Editing a minibinder against a Herbaspirillum response regulator

The target was a response regulator with a CheY-like receiver domain and a winged-helix DNA-binding domain, from an unclassified Herbaspirillum; the sequence may cover only one domain.

Target: MKPPIILMIESNGEAIELARFALWRSNFHCILQWYDDADAASERLLHRRRAGPDRQLPRLVLLDPAMMENNGLEFIRAMRSGRATRNIPIVVFADADYPPAMNDLLDAGANEYLQKPEAADDYMQTLLDCVERWGRGRAARQA

Starting binder: MLEEFIELLKDPELRKKVKENRNNPEKQAELLLDAYIEKGGEGGYSKEFYIKFFALVAKEILKQ

This is the structural model for those sequences.
Amino acid sequence: MKPPIILMIESNGEAIELARFALWRSNFHCILQWYDDADAASERLLHRRRAGPDRQLPRLVLLDPAMMENNGLEFIRAMRSGRATRNIPIVVFADADYPPAMNDLLDAGANEYLQKPEAADDYMQTLLDCVERWGRGRAARQA
Amino acid sequence: MLEEFIELLKDPELRKKVKENRNNPEKQAELLLDAYIEKGGEGGYSKEFYIKFFALVAKEILKQ
């Protein structure tokens, strides 16, 4: 089986390193892809002509809304409009002090809104729990 | 940088030095950070993060 792709749109390199460590330590079978450039992430996901052949779509997108204009509303709406991307889970993973946007993002189509814990162990556990909820194969959807 | 740290700990000499300091996470982190930079590693993180992250990786790889 191909491992699922977990795609993180995140500019904080420390958060990425902790995510890589958490997934590695847990033996979660996945490919972690990250983008620290919102335009590059949008190009990969929304402009299929430029994605190249054989580019596997992610099973889960973790979005830091601070990286996107308008909290990522347009990005989420665009994902929901595309036939290939409309069912991909999108979890907003925001800093604890990020301005309130939860209802707008959920209304636009985000599947979940989570706050990043400050403590590294809590961050890693929150990430793992999220990946377990959304990054699993089809069996999780049948529950 | 995780993969670079895993590769660094395959060096028997570095691995031995890190294990000798199992009760001193800051020293373990310094050894790993020095080796990482010597191999051309790039970071822009705080020293506190490097110390924490190196301790996490060493603990897991060396089962301490």

Every structure and binding effect here was predicted by computer, and none was measured.

The first mutant changed binder leucine 2 to glutamate and phenylalanine 53 to histidine, and was predicted to grip the target far less tightly than the starting design. Leu2, in the binder's first helix, had lain against target Phe21 and Trp24, while Phe53, in the fourth helix, had covered target Glu17 and Phe21. No reliable bound arrangement emerged for the mutant. Both edits put polar groups beside the same aromatic ring, which plausibly made burying it less rewarding.

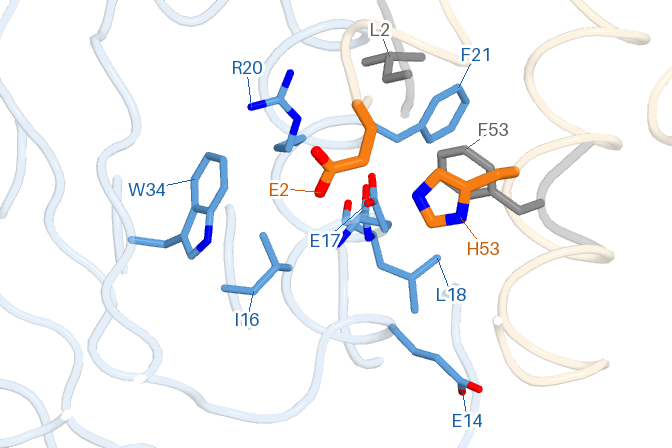
Leucine 2 to glutamate and phenylalanine 53 to histidine, overlaid on the earlier pose near target Glu17, Arg20 and Phe21, with old side chains gray, new ones orange and target residues blue. Each close-up shows one of several predicted models, with close polar atoms joined by dashes; the text goes by what most predictions agree on, which may be fewer bonds.

Changing tyrosine 45 to serine and phenylalanine 53 to asparagine was expected to weaken binding severely. From a binder loop, Tyr45 had rested on target Gly13, Glu14 and Glu17 and hydrogen-bonded to Glu17. Serine keeps a hydroxyl but has little reach, and asparagine offers little of phenylalanine's nonpolar surface. With both rings gone, the binder could not be placed with confidence.

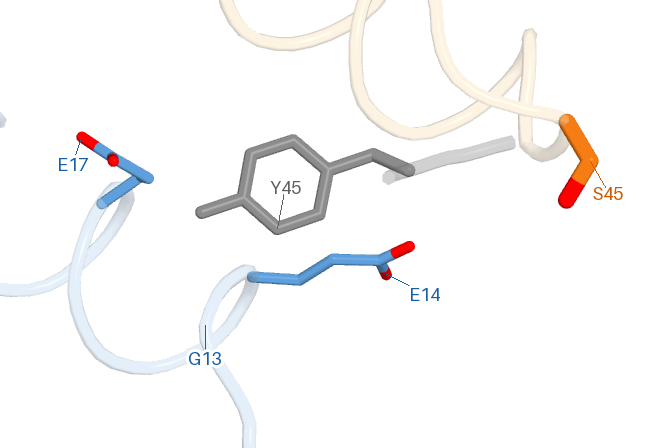
Tyrosine 45 to serine, overlaid on the earlier pose beside target Gly13, Glu14 and Glu17.

Probably, changing lysine 52 to methionine and isoleucine 61 to valine left the binder holding the target more tightly. In the fourth helix, Lys52 had only grazed target Ala120, whereas Met52 packed against both Ala120 and Leu18. Methionine is long and flexible like lysine but uncharged, which suits these nonpolar neighbors. Val61 also settled against target Trp24, which Ile61 had merely brushed, so either edit could have contributed. This mutant became the current lead, and both edits were carried forward.

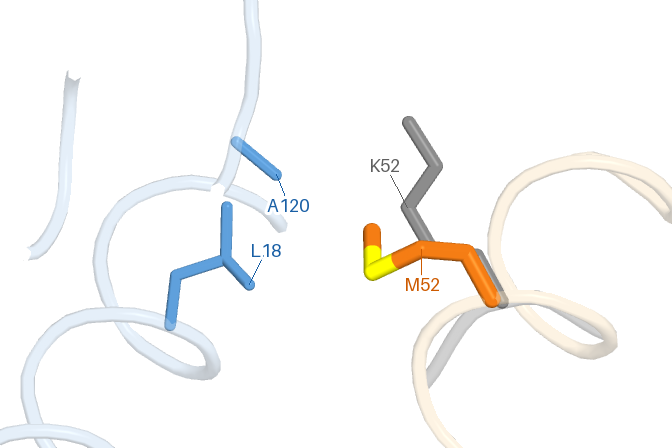
Lysine 52 to methionine, with target Leu18 and Ala120.

The binder was next altered by tyrosine 45 to tryptophan and glutamate 60 to serine, and its predicted grip loosened greatly. Trp45 still lay on target Gly13 and Glu14 but lost tyrosine's packing and hydrogen bond with Glu17. Ser60, in the fourth helix, kept touching target Phe21 and Trp24 but fell short of Arg25, whose positive charge had presumably suited glutamate. Elsewhere, binder Phe53 slipped off target Leu18, which it touched in the current lead. A salt bridge between binder Glu3 and target Arg20 evidently could not compensate.

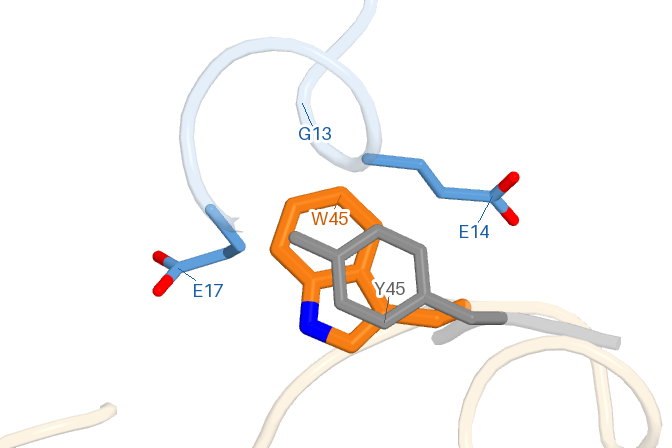
Tyrosine 45 to tryptophan, with target Gly13, Glu14 and Glu17.

The form with methionine 1 to phenylalanine and leucine 2 to alanine was modelled as binding much less tightly, and its position on the target was uncertain. Met1, at the binder's tip, had packed on target Glu17. Alanine is probably too short to span target Phe21 and Trp24 as Leu2 had, although the rigid ring at position 1 may also have fitted poorly.

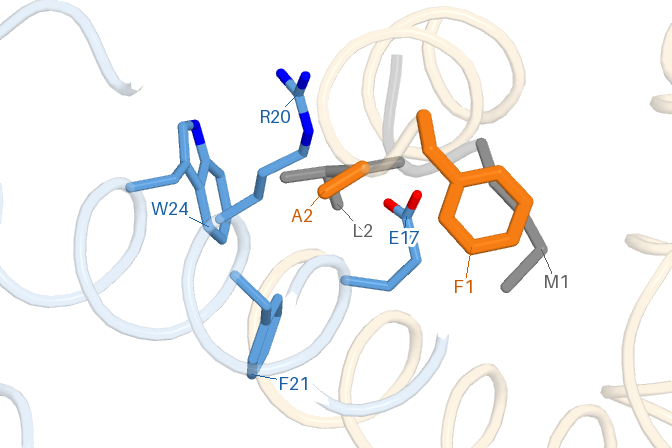
Methionine 1 to phenylalanine and leucine 2 to alanine, with target Glu17, Arg20, Phe21 and Trp24.

Together, isoleucine 6 to phenylalanine, phenylalanine 49 to valine, leucine 56 to glutamine and glutamate 60 to aspartate were expected to weaken binding drastically. Ile6, in the first helix, had touched target Trp24. Along the fourth helix, Phe49 had covered target Glu14, Glu17 and Leu18, Leu56 had met Phe21 and Met124, and Glu60 had reached Phe21, Trp24 and Arg25. No convincing complex formed, and with size or polarity changed all along the interface, no single edit could be blamed.

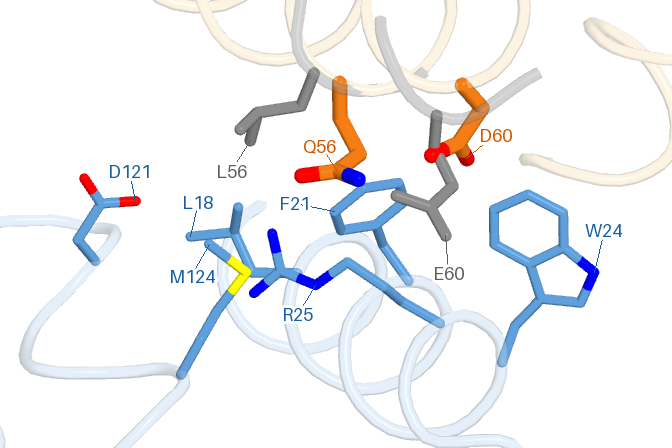
Leucine 56 to glutamine and glutamate 60 to aspartate, overlaid on the earlier pose near target Phe21, Trp24, Arg25 and Met124.

Phenylalanine 49 to histidine with leucine 56 to isoleucine probably left the binder far more weakly attached, again without a dependable pose. Both edits look conservative. However, histidine is a smaller, more polar cover for target Leu18 and the carbon stems of Glu14 and Glu17. Isoleucine branches closer to the backbone than leucine, and may have met target Phe21 and Met124 less well.

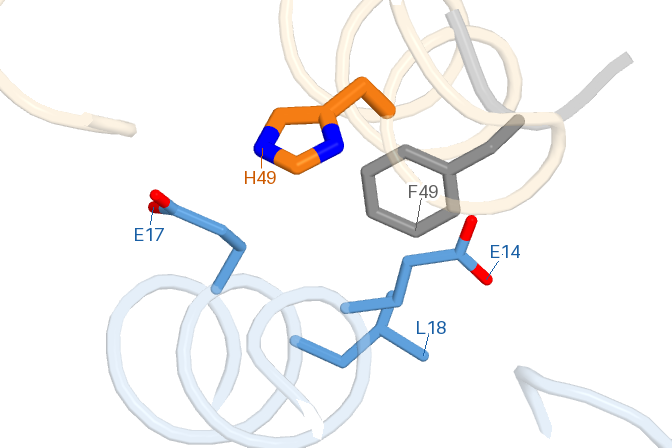
Phenylalanine 49 to histidine, overlaid on the earlier pose beside target Glu14, Glu17 and Leu18.

Another mutant combined glutamate 3 to aspartate, phenylalanine 5 to glycine, isoleucine 6 to leucine and glutamate 13 to lysine. Its computed grip tightened. In the first helix, Asp3 formed a salt bridge with target Arg20, which Glu3 had made in the starting design but had not held steadily in the current lead. Leu6 kept the packing on target Trp24. Binder positions 5 and 13 made no lasting contact before or after, and binder Phe53 lost touch with target Leu18. The salt bridge was an attractive explanation, though its effect was not isolated. All four edits passed into the new current lead.

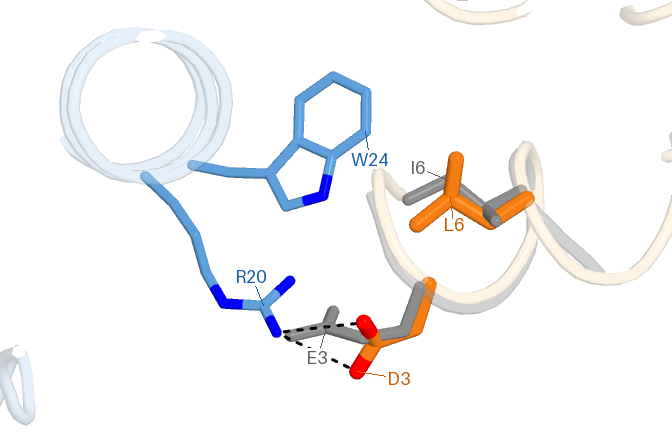
Glutamate 3 to aspartate and isoleucine 6 to leucine, with target Arg20 and Trp24.

The mutant bearing aspartate 3 to serine, leucine 6 to phenylalanine, phenylalanine 49 to tryptophan and leucine 56 to alanine was predicted to hold the target much less tightly. It had no trustworthy pose. Serine removed the charge that paired with target Arg20, and alanine removed most of the side chain facing target Phe21. The larger rings may also have crowded the target, at Trp24 for Phe6 and around Glu14, Glu17 and Leu18 for Trp49.

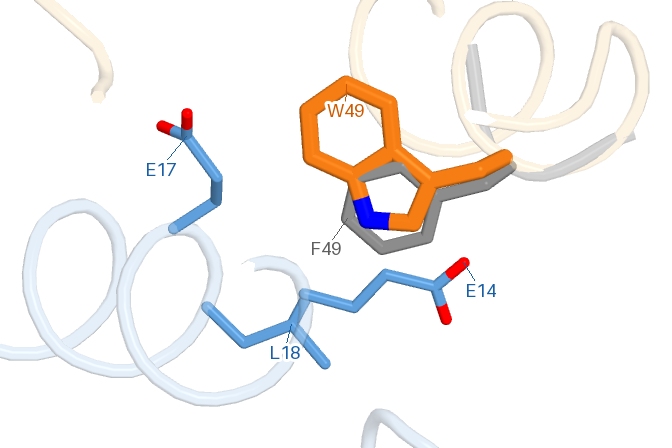
Phenylalanine 49 to tryptophan, overlaid on the earlier pose beside target Glu14, Glu17 and Leu18.

Leucine 2 to proline with aspartate 3 to glutamate was expected to reduce binding sharply. Glu3 preserved the salt bridge to target Arg20, but Pro2 touched target Glu17 in place of Phe21 and Trp24, and binder Glu60 also came off Phe21. Since the charge pair survived, uncovering the aromatic patch seemed the likelier cause.

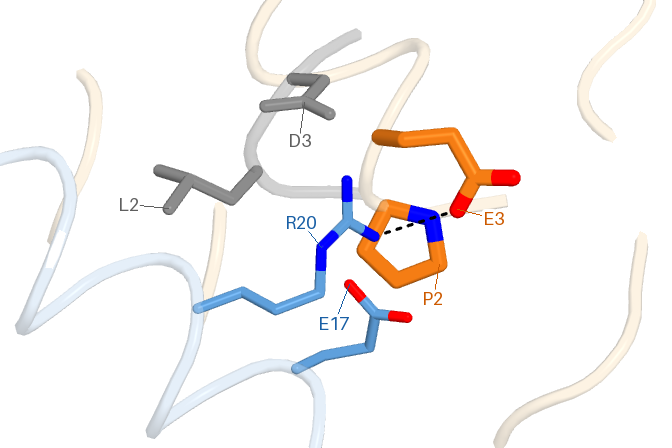
Leucine 2 to proline and aspartate 3 to glutamate, with the old binder overlaid on the new pose near target Glu17 and Arg20.

In all likelihood, leucine 6 to phenylalanine and glutamate 60 to tyrosine left the binder much less tightly bound. The contacts did not explain this. Phe6 still packed on target Trp24, and Tyr60 kept target Phe21, Trp24 and Arg25 while adding a hydrogen bond to Arg25. Losing the negative charge near that arginine, or fitting two bulky rings around Trp24, may have carried a cost.

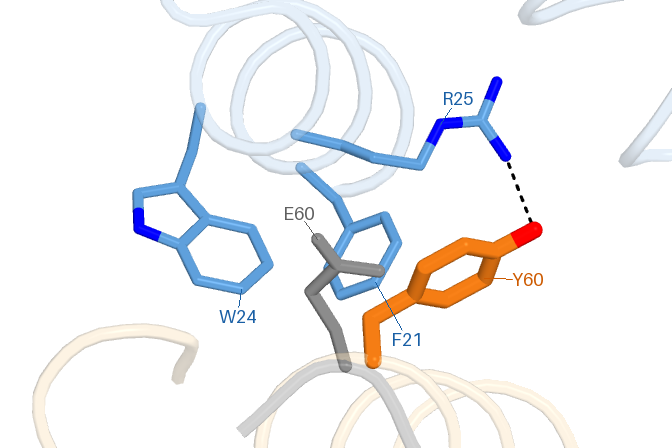
Glutamate 60 to tyrosine, with target Phe21, Trp24 and Arg25.

The binder was then altered by leucine 2 to isoleucine and valine 57 to tyrosine, which loosened its modelled grip. Ile2 retained target Phe21 and Trp24 and added Arg20, while Tyr57, in the fourth helix, packed on Phe21 as valine had. The losses appeared nearby: binder Asp3 gave up its salt bridge to target Arg20, and binder Leu6 left Trp24. The new shapes may have nudged the first helix out of position.

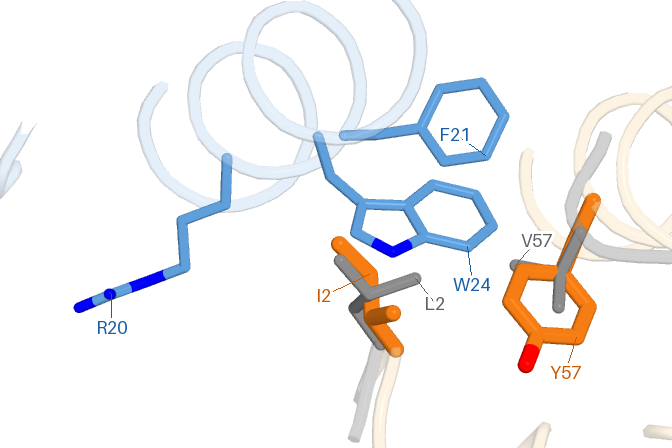
Leucine 2 to isoleucine and valine 57 to tyrosine, with target Arg20, Phe21 and Trp24.

With leucine 56 to proline and glutamate 60 to serine, the binder was predicted to grip far less tightly and found no well-defined seat. Proline lacks the backbone hydrogen that a helix needs, so it could have bent the fourth helix just where Leu56 had met target Phe21. Serine again removed the long acidic side chain beside target Arg25.

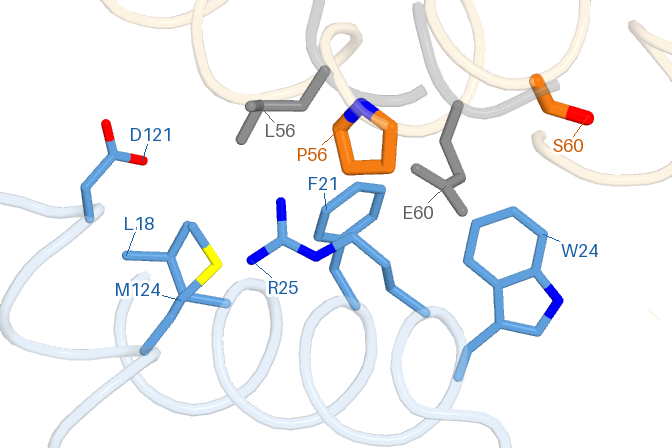
Leucine 56 to proline and glutamate 60 to serine, overlaid on the earlier pose near target Phe21, Trp24, Arg25 and Met124.

Changing lysine 47 to arginine and glutamate 48 to lysine was expected to improve binding. Both positions lay near the start of the fourth helix, and neither touched the target steadily before or after, so any effect was probably indirect. Binder Phe53 regained its packing on target Leu18. The added positive charge might also have suited the acidic stretch around target Glu14 and Glu17. This mutant became the current lead, with both edits kept.

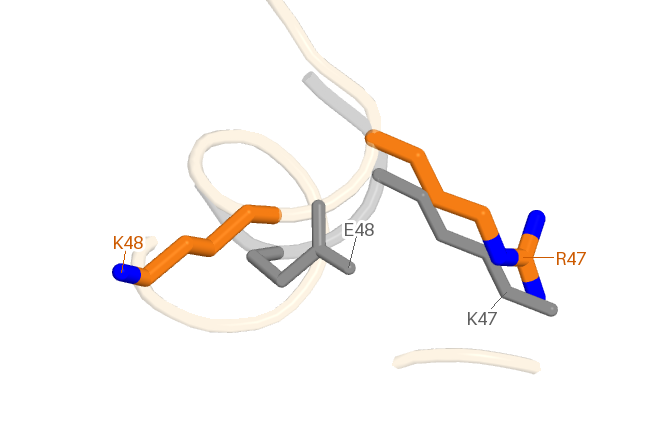
Lysine 47 to arginine and glutamate 48 to lysine, with no target residue close enough to be drawn.

Leucine 2 to proline with phenylalanine 49 to histidine probably left the binder holding on far more weakly, and its placement was unresolved. Leu2 by now touched target Arg20 as well as Phe21 and Trp24, while Phe49 still covered target Glu14, Glu17 and Leu18. Each edit had appeared in an earlier unfavorable pair, and together they likely thinned the nonpolar cover at both ends of the site.

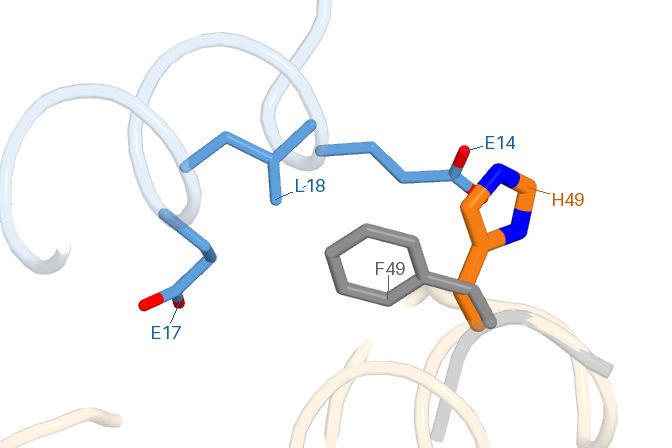
Phenylalanine 49 to histidine, overlaid on the earlier pose with target Glu14, Glu17 and Leu18.

The binder was also altered by leucine 2 to isoleucine and phenylalanine 53 to tyrosine, and its predicted hold slackened. Ile2 kept target Phe21 and Trp24 but lacked the Arg20 contact. Tyr53 kept target Glu17 and Phe21 but lost Leu18, and binder Glu60 came away from Phe21. This closely packed region may have had little room for an extra hydroxyl or a shifted branch.

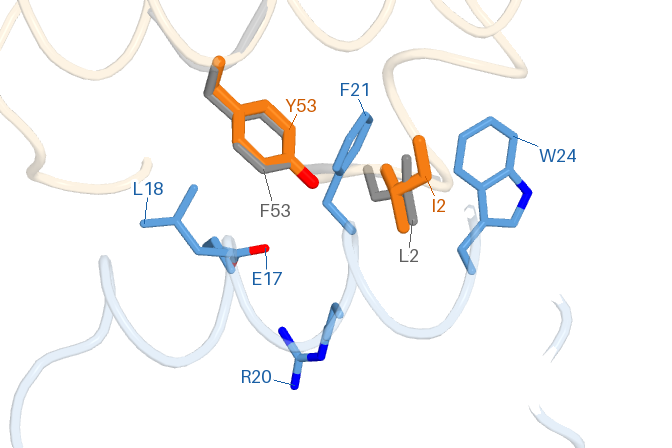
Leucine 2 to isoleucine and phenylalanine 53 to tyrosine, with target Glu17, Leu18, Arg20, Phe21 and Trp24.

The form carrying arginine 22 to glutamate and phenylalanine 53 to leucine was computed to grip less tightly. Binder position 22, in a loop, had no steady target contact either way. Leu53 reached only target Phe21, whereas the ring had also spanned Glu17 and Leu18. This suggested that the position needed breadth as well as hydrophobicity, although the charge reversal could have played a part.

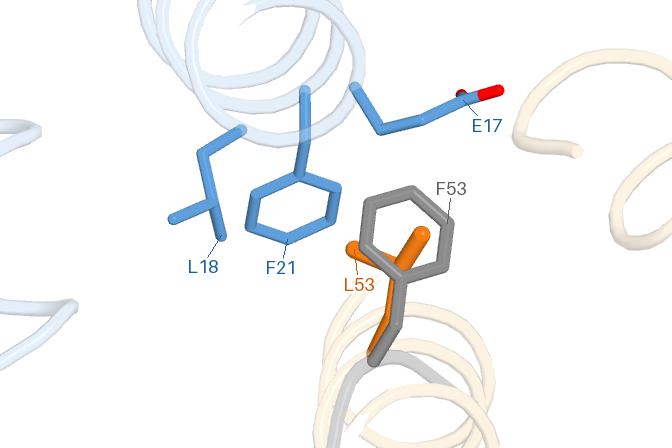
Phenylalanine 53 to leucine, with target Glu17, Leu18 and Phe21.

Serine 46 to aspartate with phenylalanine 53 to serine was expected to weaken binding greatly, and gave no credible complex. Ser46, in a binder loop, had just skimmed target Glu14, so aspartate risked repulsion between like charges. Serine at position 53 would have left target Glu17, Leu18 and Phe21 without the ring that had covered them.

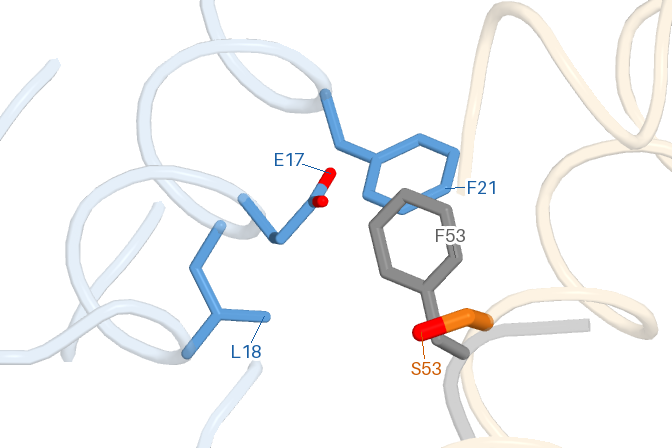
Phenylalanine 53 to serine, overlaid on the earlier pose beside target Glu17, Leu18 and Phe21.

The best design overall was the current lead produced by lysine 47 to arginine and glutamate 48 to lysine. It also carried Asp3, Gly5, Leu6, Lys13, Met52 and Val61 from earlier mutants. Its interface was modelled with confidence, and it was predicted to bind far better than the starting design.

Final binder: MLDEGLELLKDPKLRKKVKENRNNPEKQAELLLDAYIEKGGEGGYSRKFYIMFFALVAKEVLKQ

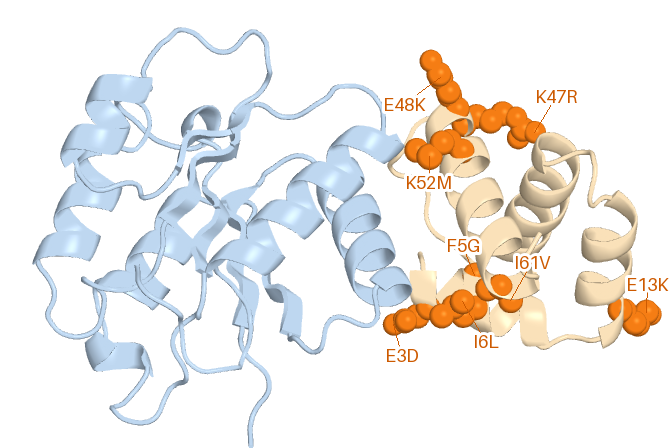
The whole final complex, with the target pale blue, the binder pale orange and the side chains that differ from the start as orange spheres.

The predictions favored a binder that covered the target's helical face from Gly13 to Arg25 with closely fitted, mostly nonpolar side chains. Binder Leu2, Leu6, Leu56 and Val57 supplied aliphatic packing around target Phe21 and Trp24. Binder Phe49 and Phe53 laid broad rings over target Leu18 and the stem of Glu17, and Met52 extended that cover to Ala120. Polar partners lined the rim: binder Tyr45 and the backbone of Met1 hydrogen-bonded to target Glu17, Asp3 paired with Arg20, and the long, acidic Glu60 lay beside Arg25.

Because edits always came in groups, these preferences remain inferences. The predictions disfavored small or polar replacements at binder positions 2, 49, 53 and 56, proline at 2 or 56, larger rings at 6, 45, 49, 57 or 60, and loss of Tyr45 or Glu60. Even near matches, such as isoleucine at 2 or tyrosine at 53, appeared only in mutants predicted to bind less well. The favored designs kept the central side chains intact and changed residues around their edges.